# Tuning an antibody Fv against an antitoxin domain protein

The target is the antitoxin Xre/MbcA/ParS-like toxin-binding domain-containing protein of Thalassorhabdomicrobium marinisediminis.

Target sequence: MSEEAWAEARGPDSAGPLSQDQLLRLSGILGIYQSLELFFSKPMARDWLTKPNDGPLFGGLRPVDAALAGGLPMIVQIRDHVDALLQGN

Starting Fv, with VH and VL each numbered sequentially: VH: EVQLVESGGGLVQPGGSLRLSCAASGFTLSSYGMSWVRQAPGKGLEWVSVIRSRGRTEYADSVKGRFTISRHNSKNTLYLQMNSLRAEDTAVYYCARLDMLYLVWGQGTTVTVSS VL: DIVMTQSPSFLSASVGDRVTITCRASQGISGFLAWYQQKPGKAPKLLIYAADKLQSGVPSRFSGSGSGTEFTLTISSLQPEDFATYYCQQSYDWPPITFGQGTKLEIK

Co-folded model of the target and the binder:
Amino acid sequence: MSEEAWAEARGPDSAGPLSQDQLLRLSGILGIYQSLELFFSKPMARDWLTKPNDGPLFGGLRPVDAALAGGLPMIVQIRDHVDALLQGN
Amino acid sequence: EVQLVESGGGLVQPGGSLRLSCAASGFTLSSYGMSWVRQAPGKGLEWVSVIRSRGRTEYADSVKGRFTISRHNSKNTLYLQMNSLRAEDTAVYYCARLDMLYLVWGQGTTVTVSS
Amino acid sequence: DIVMTQSPSFLSASVGDRVTITCRASQGISGFLAWYQQKPGKAPKLLIYAADKLQSGVPSRFSGSGSGTEFTLTISSLQPEDFATYYCQQSYDWPPITFGQGTKLEIK
Repeated sequence: MSEEAWAEARGPDSAGPLSQDQLLRLSGILGIYQSLELFFSKPMARDWLTKPNDGPLFGGLRPVDAALAGGLPMIVQIRDHVDALLQGN
Repeated sequence: EVQLVESGGGLVQPGGSLRLSCAASGFTLSSYGMSWVRQAPGKGLEWVSVIRSRGRTEYADSVKGRFTISRHNSKNTLYLQMNSLRAEDTAVYYCARLDMLYLVWGQGTTVTVSS
Repeated sequence: DIVMTQSPSFLSASVGDRVTITCRASQGISGFLAWYQQKPGKAPKLLIYAADKLQSGVPSRFSGSGSGTEFTLTISSLQPEDFATYYCQQSYDWPPITFGQGTKLEIK
């Protein structure tokens, strides 16, 4: 994901350099995306992250929004969920 | 294991009412979007209603104002209250659990609306 | 609403034949497509999800392909137990959840 795309995702008030926490969250989301690409095509991996999900972790939120709001603990839970998909359950 | 068991179907006259139930086991019903899908005799699958995990409800135009989807979280049960029934509501009604990828189906319960 | 159109609506084939059923979406749905098999008096059974992922317990003669607007379900060597009606379903944009009209597969 490009630096410009991440600047847009962070919103208009985040013009300065990324904090360590922001960098860790971005790295975690990238990791989720890369794992999804092992299972899905690139368009589908992106769409999985950015479309509302009525499964148990997300409650109708987009997975990317859940990850941004919940930080590293939520990112770990999402990664475990995705890894289960890759293992066939 | 995930199971969905529908009940409450039967024969009812036009204009009548009926309440369907769907008992869920193997998962927490309120953590998922839940839907009703029906199939008229010899016809295809038609979505009827959904209750999203956060509680928002949506209806097909053909049933809007007549049907109400609801759930009872402590009983892990989904409901469909059907009022002002018409002959064209005759169908097998399936309870279905939703996520982003596919539906998990119950076995269905039959509703027949006839004089 | 995303309209799902299957073809053919009816198919007659012999045991051992290779069978292909197609499903077209009225707009792009990426790979958010499932295929179901339904036998008379039974609930639909999941065969394929995410366009090309075989559900656990489904025979390997079933396969799915496609992305965007065009999708196919293939049965590589038709078996007697495969005579059923097949439905595609999109999960890209809902409500409403929309299904193809179905393809009834009969033995020749």

All structures and binding outcomes here are computed predictions, and none has been tested by experiment.

## Trial 1: VH G33W and VL S30N

For VH G33W with VL S30N, the predicted consequence is much weaker binding than the starting design, our first reference. In that design, VH Gly33 in CDR-H1 makes a backbone-to-backbone hydrogen bond with target Asp54, and VL Ser30 in CDR-L1 hydrogen-bonds to target Asp47. The variant cannot be placed reliably on the target. A tryptophan may crowd the close approach of the backbones, but its effect is not separable from that of the asparagine.

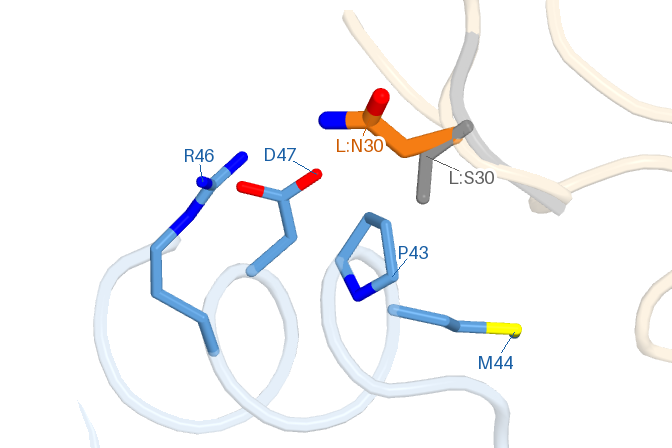
VL S30N laid onto the reference pose near target Pro43, Met44 and Asp47, with the old side chain gray, the new one orange and target residues blue. Only one of the repeated predictions is pictured each time, with dashes for its possible hydrogen bonds; the discussion ignores those that don't recur across predictions.

## Trial 2: VH Y32F/S53L/R54H/L101I

VH Y32F/S53L/R54H/L101I is expected to weaken binding greatly. In the reference, VH Tyr32 rests against target Gly55 and Pro56, VH Arg54 grazes Gly59 and Leu61, and VH Leu101 meets Phe40. VH Ser53 in CDR-H2 hydrogen-bonds to target Asp54 and the Gly59 backbone. No dependable complex emerges for the variant. Replacing the serine's hydroxyl with a bulky hydrocarbon is a plausible cause, though any of the mutations could contribute.

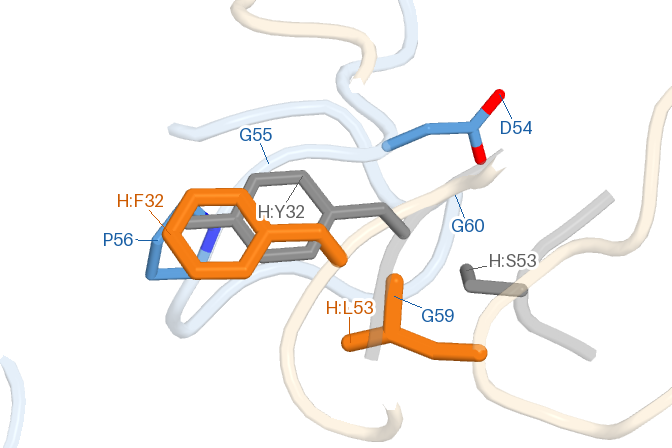
VH S53L and Y32F beside target Asp54, Gly55, Pro56 and Gly59.

## Trial 3: VL F32L

VL F32L versus the reference: weaker predicted binding. VL Phe32 in CDR-L1 lies against Met44, Asp47 and Trp48 on a target helix, and with leucine the binding pose becomes uncertain. Leucine is hydrophobic too, so the loss suggests that this patch needs the broad, flat shape of the ring.

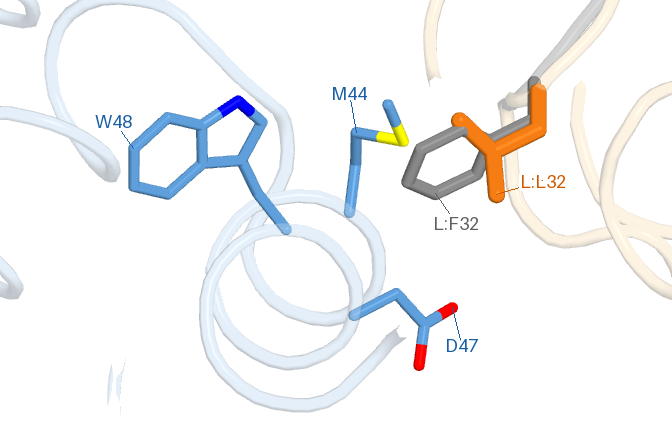
VL F32L with target Met44, Asp47 and Trp48.

## Trial 4: VH S53T/Y102F

What VH S53T/Y102F does to predicted binding is leave it about the same. VH Thr53 retains a hydroxyl and keeps hydrogen-bonding to target Asp54, while the bond to Gly59 becomes simple packing. VH residue 102 in CDR-H3 has no persistent contact as either tyrosine or phenylalanine. VH Leu101 loses target Phe40, and VL Phe32 loses Trp48. Threonine appears tolerable at VH 53, but the reference stays.

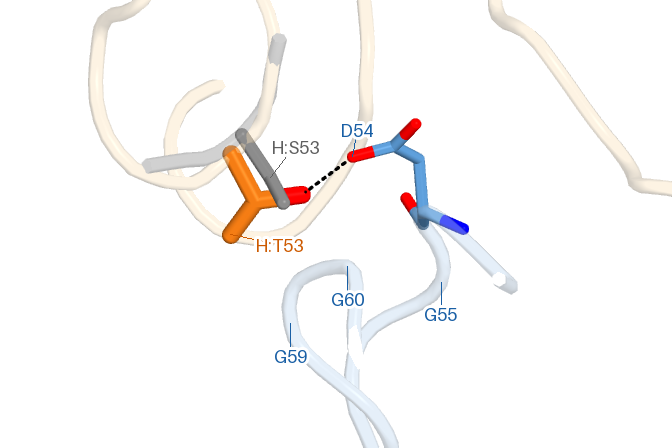
VH S53T with target Asp54, Gly55, Gly59 and Gly60.

## Trial 5: VL G31L/F32M/Y49D/Y92R

After VL G31L/F32M/Y49D/Y92R, the binder shows a large loss in predicted affinity. In the reference, VL Gly31 brushes target Met44 next to VL Phe32, framework VL Tyr49 leans on target Phe39, and VL Tyr92 in CDR-L3 lies along target Lys51, bonding to it through its own backbone. The variant has no trustworthy pose. Losing the ring at VL 32 and putting a positive arginine beside a lysine are both possible reasons.

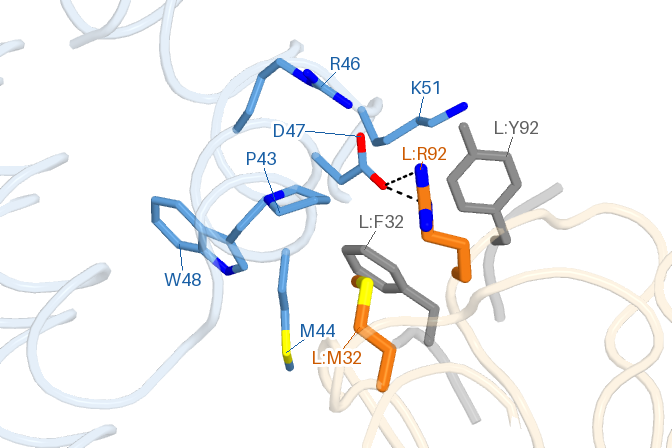
VL F32M and Y92R near target Met44, Asp47, Trp48 and Lys51.

## Trial 6: VH S53L and VL S30A

In our computational screen, VH S53L with VL S30A is predicted to weaken binding sharply. Both serines use their hydroxyls to reach target aspartates, VH Ser53 to Asp54 and VL Ser30 to Asp47. Neither replacement side chain can do so, and the variant finds no convincing placement. Leucine at VH 53 has now appeared in two large losses, although never alone.

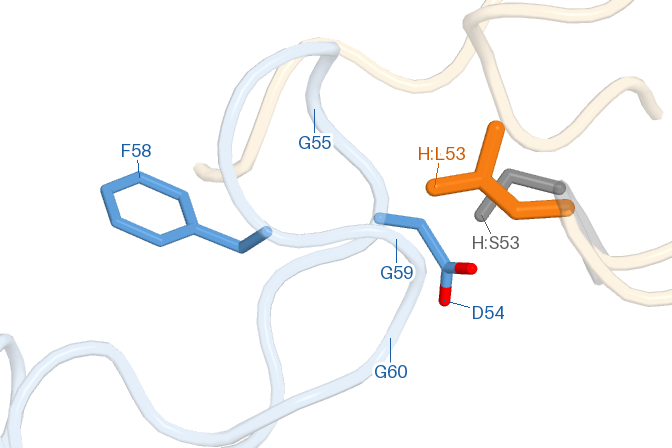
VH S53L laid onto the reference pose near target Asp54, Gly59 and Gly60.

## Trial 7: VL Y92L/D93E

The predicted consequence of VL Y92L/D93E is better binding. VL Leu92 gives up the backbone hydrogen bond to target Lys51 but sits against both Lys51 and Asp47. VL Asp93 had no lasting contact, whereas Glu93 forms a salt bridge with Lys51, probably because its extra methylene brings the charge within reach. VL Ser30 also gains contact with target Pro43, while VH Arg52 loses its salt bridge to Asp54. The credit belongs to the pair, and both mutations enter the reference.

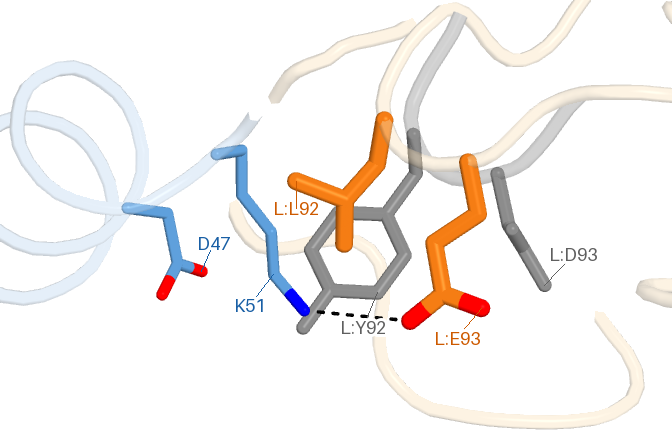
VL Y92L/D93E with target Asp47 and Lys51.

## Trial 8: VH Y32V and VL A50V

VH Y32V with VL A50V is expected to weaken binding. Locally, both valines extend their contacts: VH 32 adds target Gly55 to Pro56, and VL 50 in CDR-L2 adds Phe40 to Met44. The VH Arg52 salt bridge returns, and VH Ser53 gains contacts with target Gly59 and Gly60. However, VH Ser31 parts from target Pro56, VH Leu101 from Phe40, and VL Tyr49 from Phe39. These mixed changes do not clearly explain the loss, and the reference is kept.

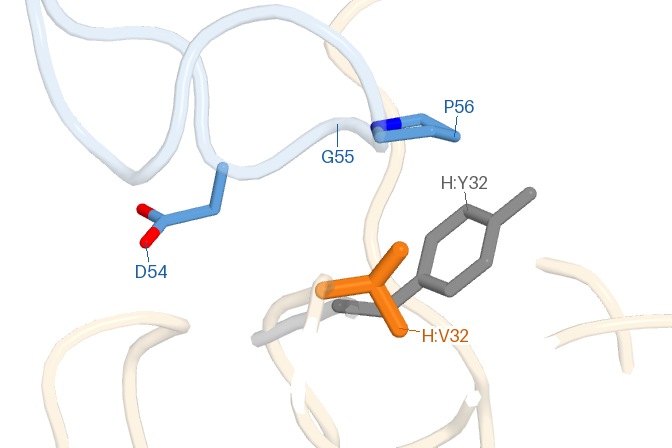
VH Y32V with target Asp54, Gly55 and Pro56.

## Trial 9: VH S31N and VL F32Y

VH S31N with VL F32Y versus the reference: far weaker in the prediction. VH Asn31 touches target Pro56 just as serine did. VL Tyr32 hydrogen-bonds to the backbone of target Met44 and Trp48 but no longer packs against Trp48, and VH Met100 loses contact with Lys51. The added hydroxyl may push the ring out of its best seat, though the asparagine could share the blame. New hydrogen bonds do not guarantee a better interface.

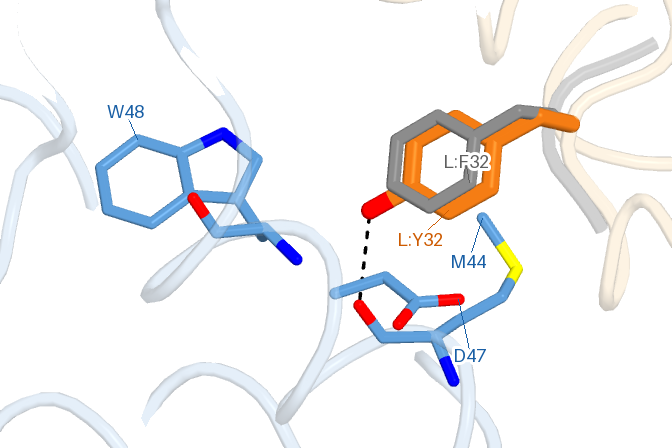
VL F32Y with target Met44, Asp47 and Trp48.

## Trial 10: VL Y49A

What VL Y49A does in the prediction is strengthen binding. The framework tyrosine lay against target Phe39, while the alanine only skims Leu86. The gains come elsewhere: VH Asp99 and Leu101 in CDR-H3 now meet target Leu85, and VH Arg52 regains its salt bridge to Asp54, although VL Ser30 leaves Pro43. Removing the ring seems to let the target's C-terminal helix settle closer to the antibody. Y49A is carried forward.

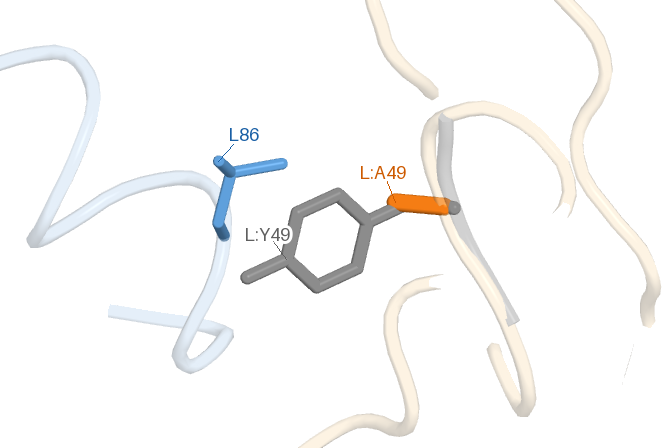
VL Y49A near target Leu86, with the old binder laid onto the new pose.

## Trial 11: VH R54K/Y102N and VL S91Y/L92Y

After VH R54K/Y102N and VL S91Y/L92Y, predicted affinity is about level with the reference. VH Lys54 touches target Gly59 but lacks arginine's bond to that backbone and its contact with Leu61. VH Asn102 stays against target Leu85 without the backbone hydrogen bond that Tyr102 now makes. VL Tyr92 adds hydrogen bonds to target Asp47 and Lys51, while VL 91 remains unengaged. Elsewhere, VH Leu101 gains target Trp48 and the VH Arg52 salt bridge goes. Gains and losses may cancel, and the reference is unchanged.

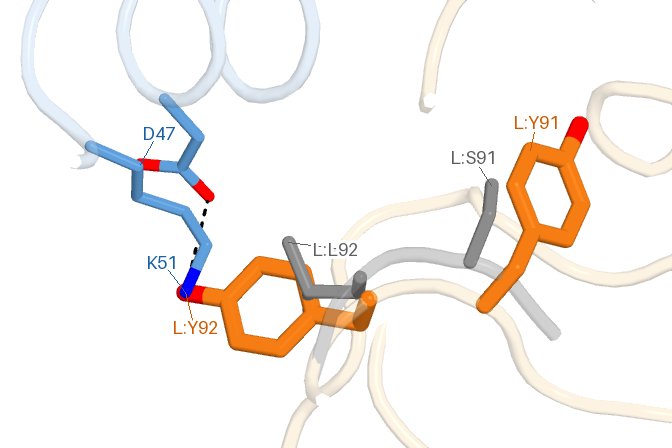
VL S91Y/L92Y with target Asp47 and Lys51.

## Trial 12: VH G33R

In our computational screen, VH G33R is predicted to weaken binding severely. Arginine might seem a natural partner for target Asp54, yet it merely presses against it without a salt bridge. The backbone-to-backbone bond of VH Gly33 disappears, as do the hydrogen bonds from VH Ser53 to Asp54. Together with the tryptophan in trial 1, this suggests that a large side chain here obstructs the aspartate's site, whatever its charge.

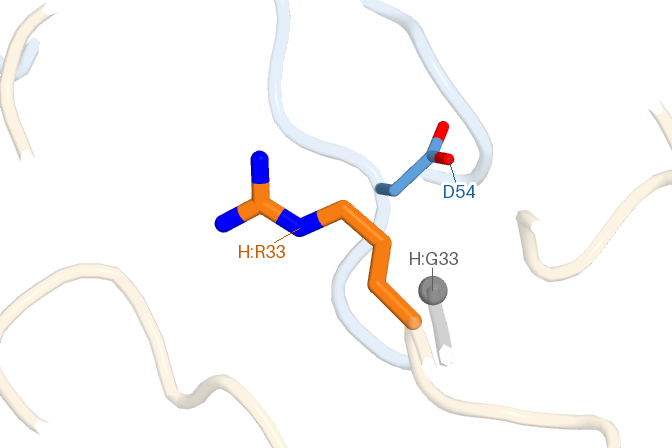
VH G33R with target Asp54.

## Trial 13: VL Q55E

For VL Q55E, the predicted consequence is much poorer binding. In the reference, VL Gln55 in CDR-L2 hydrogen-bonds to the backbone of target Leu86 and Gly88. Glutamate makes no stable contact, and VH Asp99, Leu101 and Tyr102 lose interactions with target Leu85 and Leu86. Glutamine's amide can donate hydrogen bonds, but a carboxylate of nearly the same shape cannot. Its negative charge is also likely to be unwelcome among the exposed carbonyls at a helix's C-terminal end.

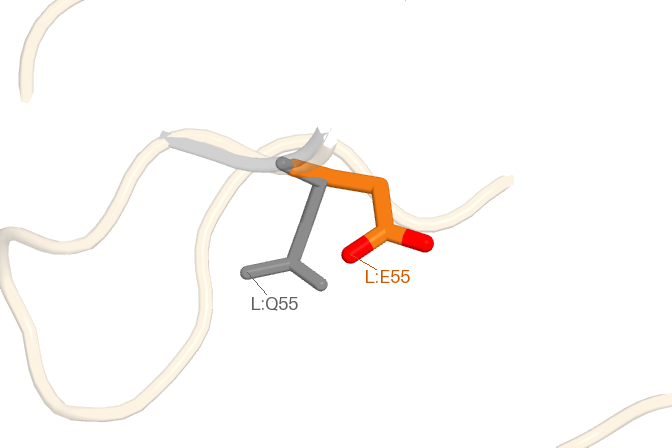
VL Q55E with the old binder laid onto the new pose and no target residue close enough to be drawn.

## Trial 14: VH Y32V/E58Y and VL A50V/I97V

VH Y32V/E58Y with VL A50V/I97V is expected to improve binding. VH Val32 adds target Gly55 to its Pro56 contact, and VL Val50 meets Met44 as alanine did. VH 58 and VL 97 have no consistent target contact before or after. VL Trp94 gains a hydrogen bond to target Asp54, while VH Ser31 loses Pro56, VH Asp99 loses Leu85 and VL Phe32 loses Asp47.

Y32V and A50V together lowered predicted binding in trial 8, so context evidently matters. The difference could lie in VL Ala49 or in indirect effects of E58Y and I97V, and the contacts do not settle it. All four mutations join the reference.

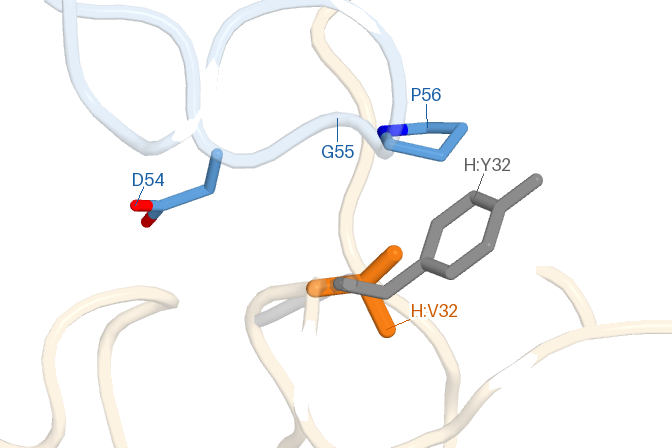
VH Y32V with target Asp54, Gly55 and Pro56.

## Trial 15: VH R52D/S53R

VH R52D/S53R versus the reference: much weaker predicted binding. VH Arg52 forms a salt bridge with target Asp54, and VH Ser53 hydrogen-bonds to Asp54 and the Gly60 backbone. The variant yields no reliable arrangement. Aspartate at VH 52 probably repels target Asp54, and shifting the positive charge to VH 53 puts a long side chain where only small ones have been tolerated.

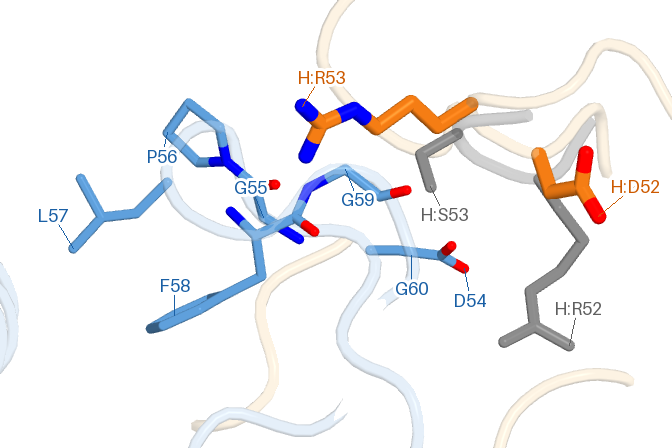
VH R52D/S53R laid onto the reference pose by the target loop from Asp54 to Gly60.

## The resulting design

The best design is that of trial 14, carrying VH Y32V/E58Y and VL Y49A/A50V/Y92L/D93E/I97V. It is predicted to bind far better than the starting Fv, with a confidently modelled interface.

Final sequence: VH: EVQLVESGGGLVQPGGSLRLSCAASGFTLSSVGMSWVRQAPGKGLEWVSVIRSRGRTYYADSVKGRFTISRHNSKNTLYLQMNSLRAEDTAVYYCARLDMLYLVWGQGTTVTVSS VL: DIVMTQSPSFLSASVGDRVTITCRASQGISGFLAWYQQKPGKAPKLLIAVADKLQSGVPSRFSGSGSGTEFTLTISSLQPEDFATYYCQQSLEWPPVTFGQGTKLEIK

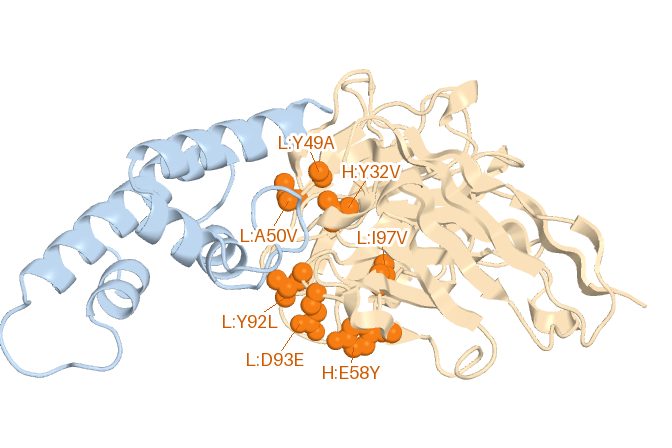
The whole final complex, with the target pale blue, the binder pale orange and side chains that differ from the start as orange spheres.

## What the predictions favor for this target

Around target Asp54, the predictions favor a compact polar site: glycine at VH 33, a small hydroxyl side chain at VH 53 and arginine at VH 52, joined by VL Trp94. Every variant with bulk at VH 33 or 53 fares much worse.

On the helix bearing target Met44 and Trp48, they favor phenylalanine at VL 32, since no variant with leucine, methionine or tyrosine there keeps pace. VL Ser30 supplies a hydrogen bond to target Asp47, and VH Met100 covers Trp48 and Lys51. Target Lys51 appears to suit glutamate at VL 93, with leucine or tyrosine alongside at VL 92.

Near target Leu85 and Leu86, they favor a small residue at VL 49, a neutral hydrogen-bond donor at VL 55, and packing from VH Leu101 and Tyr102. VL Lys53 holds target Phe39 and Leu86. The valines at VH 32 and VL 50 are favored only in the context tested last.

The predictions argue against crowding target Asp54 or placing an acid beside it, reshaping the ring at VL 32, and pointing a carboxylate at the end of the target's C-terminal helix.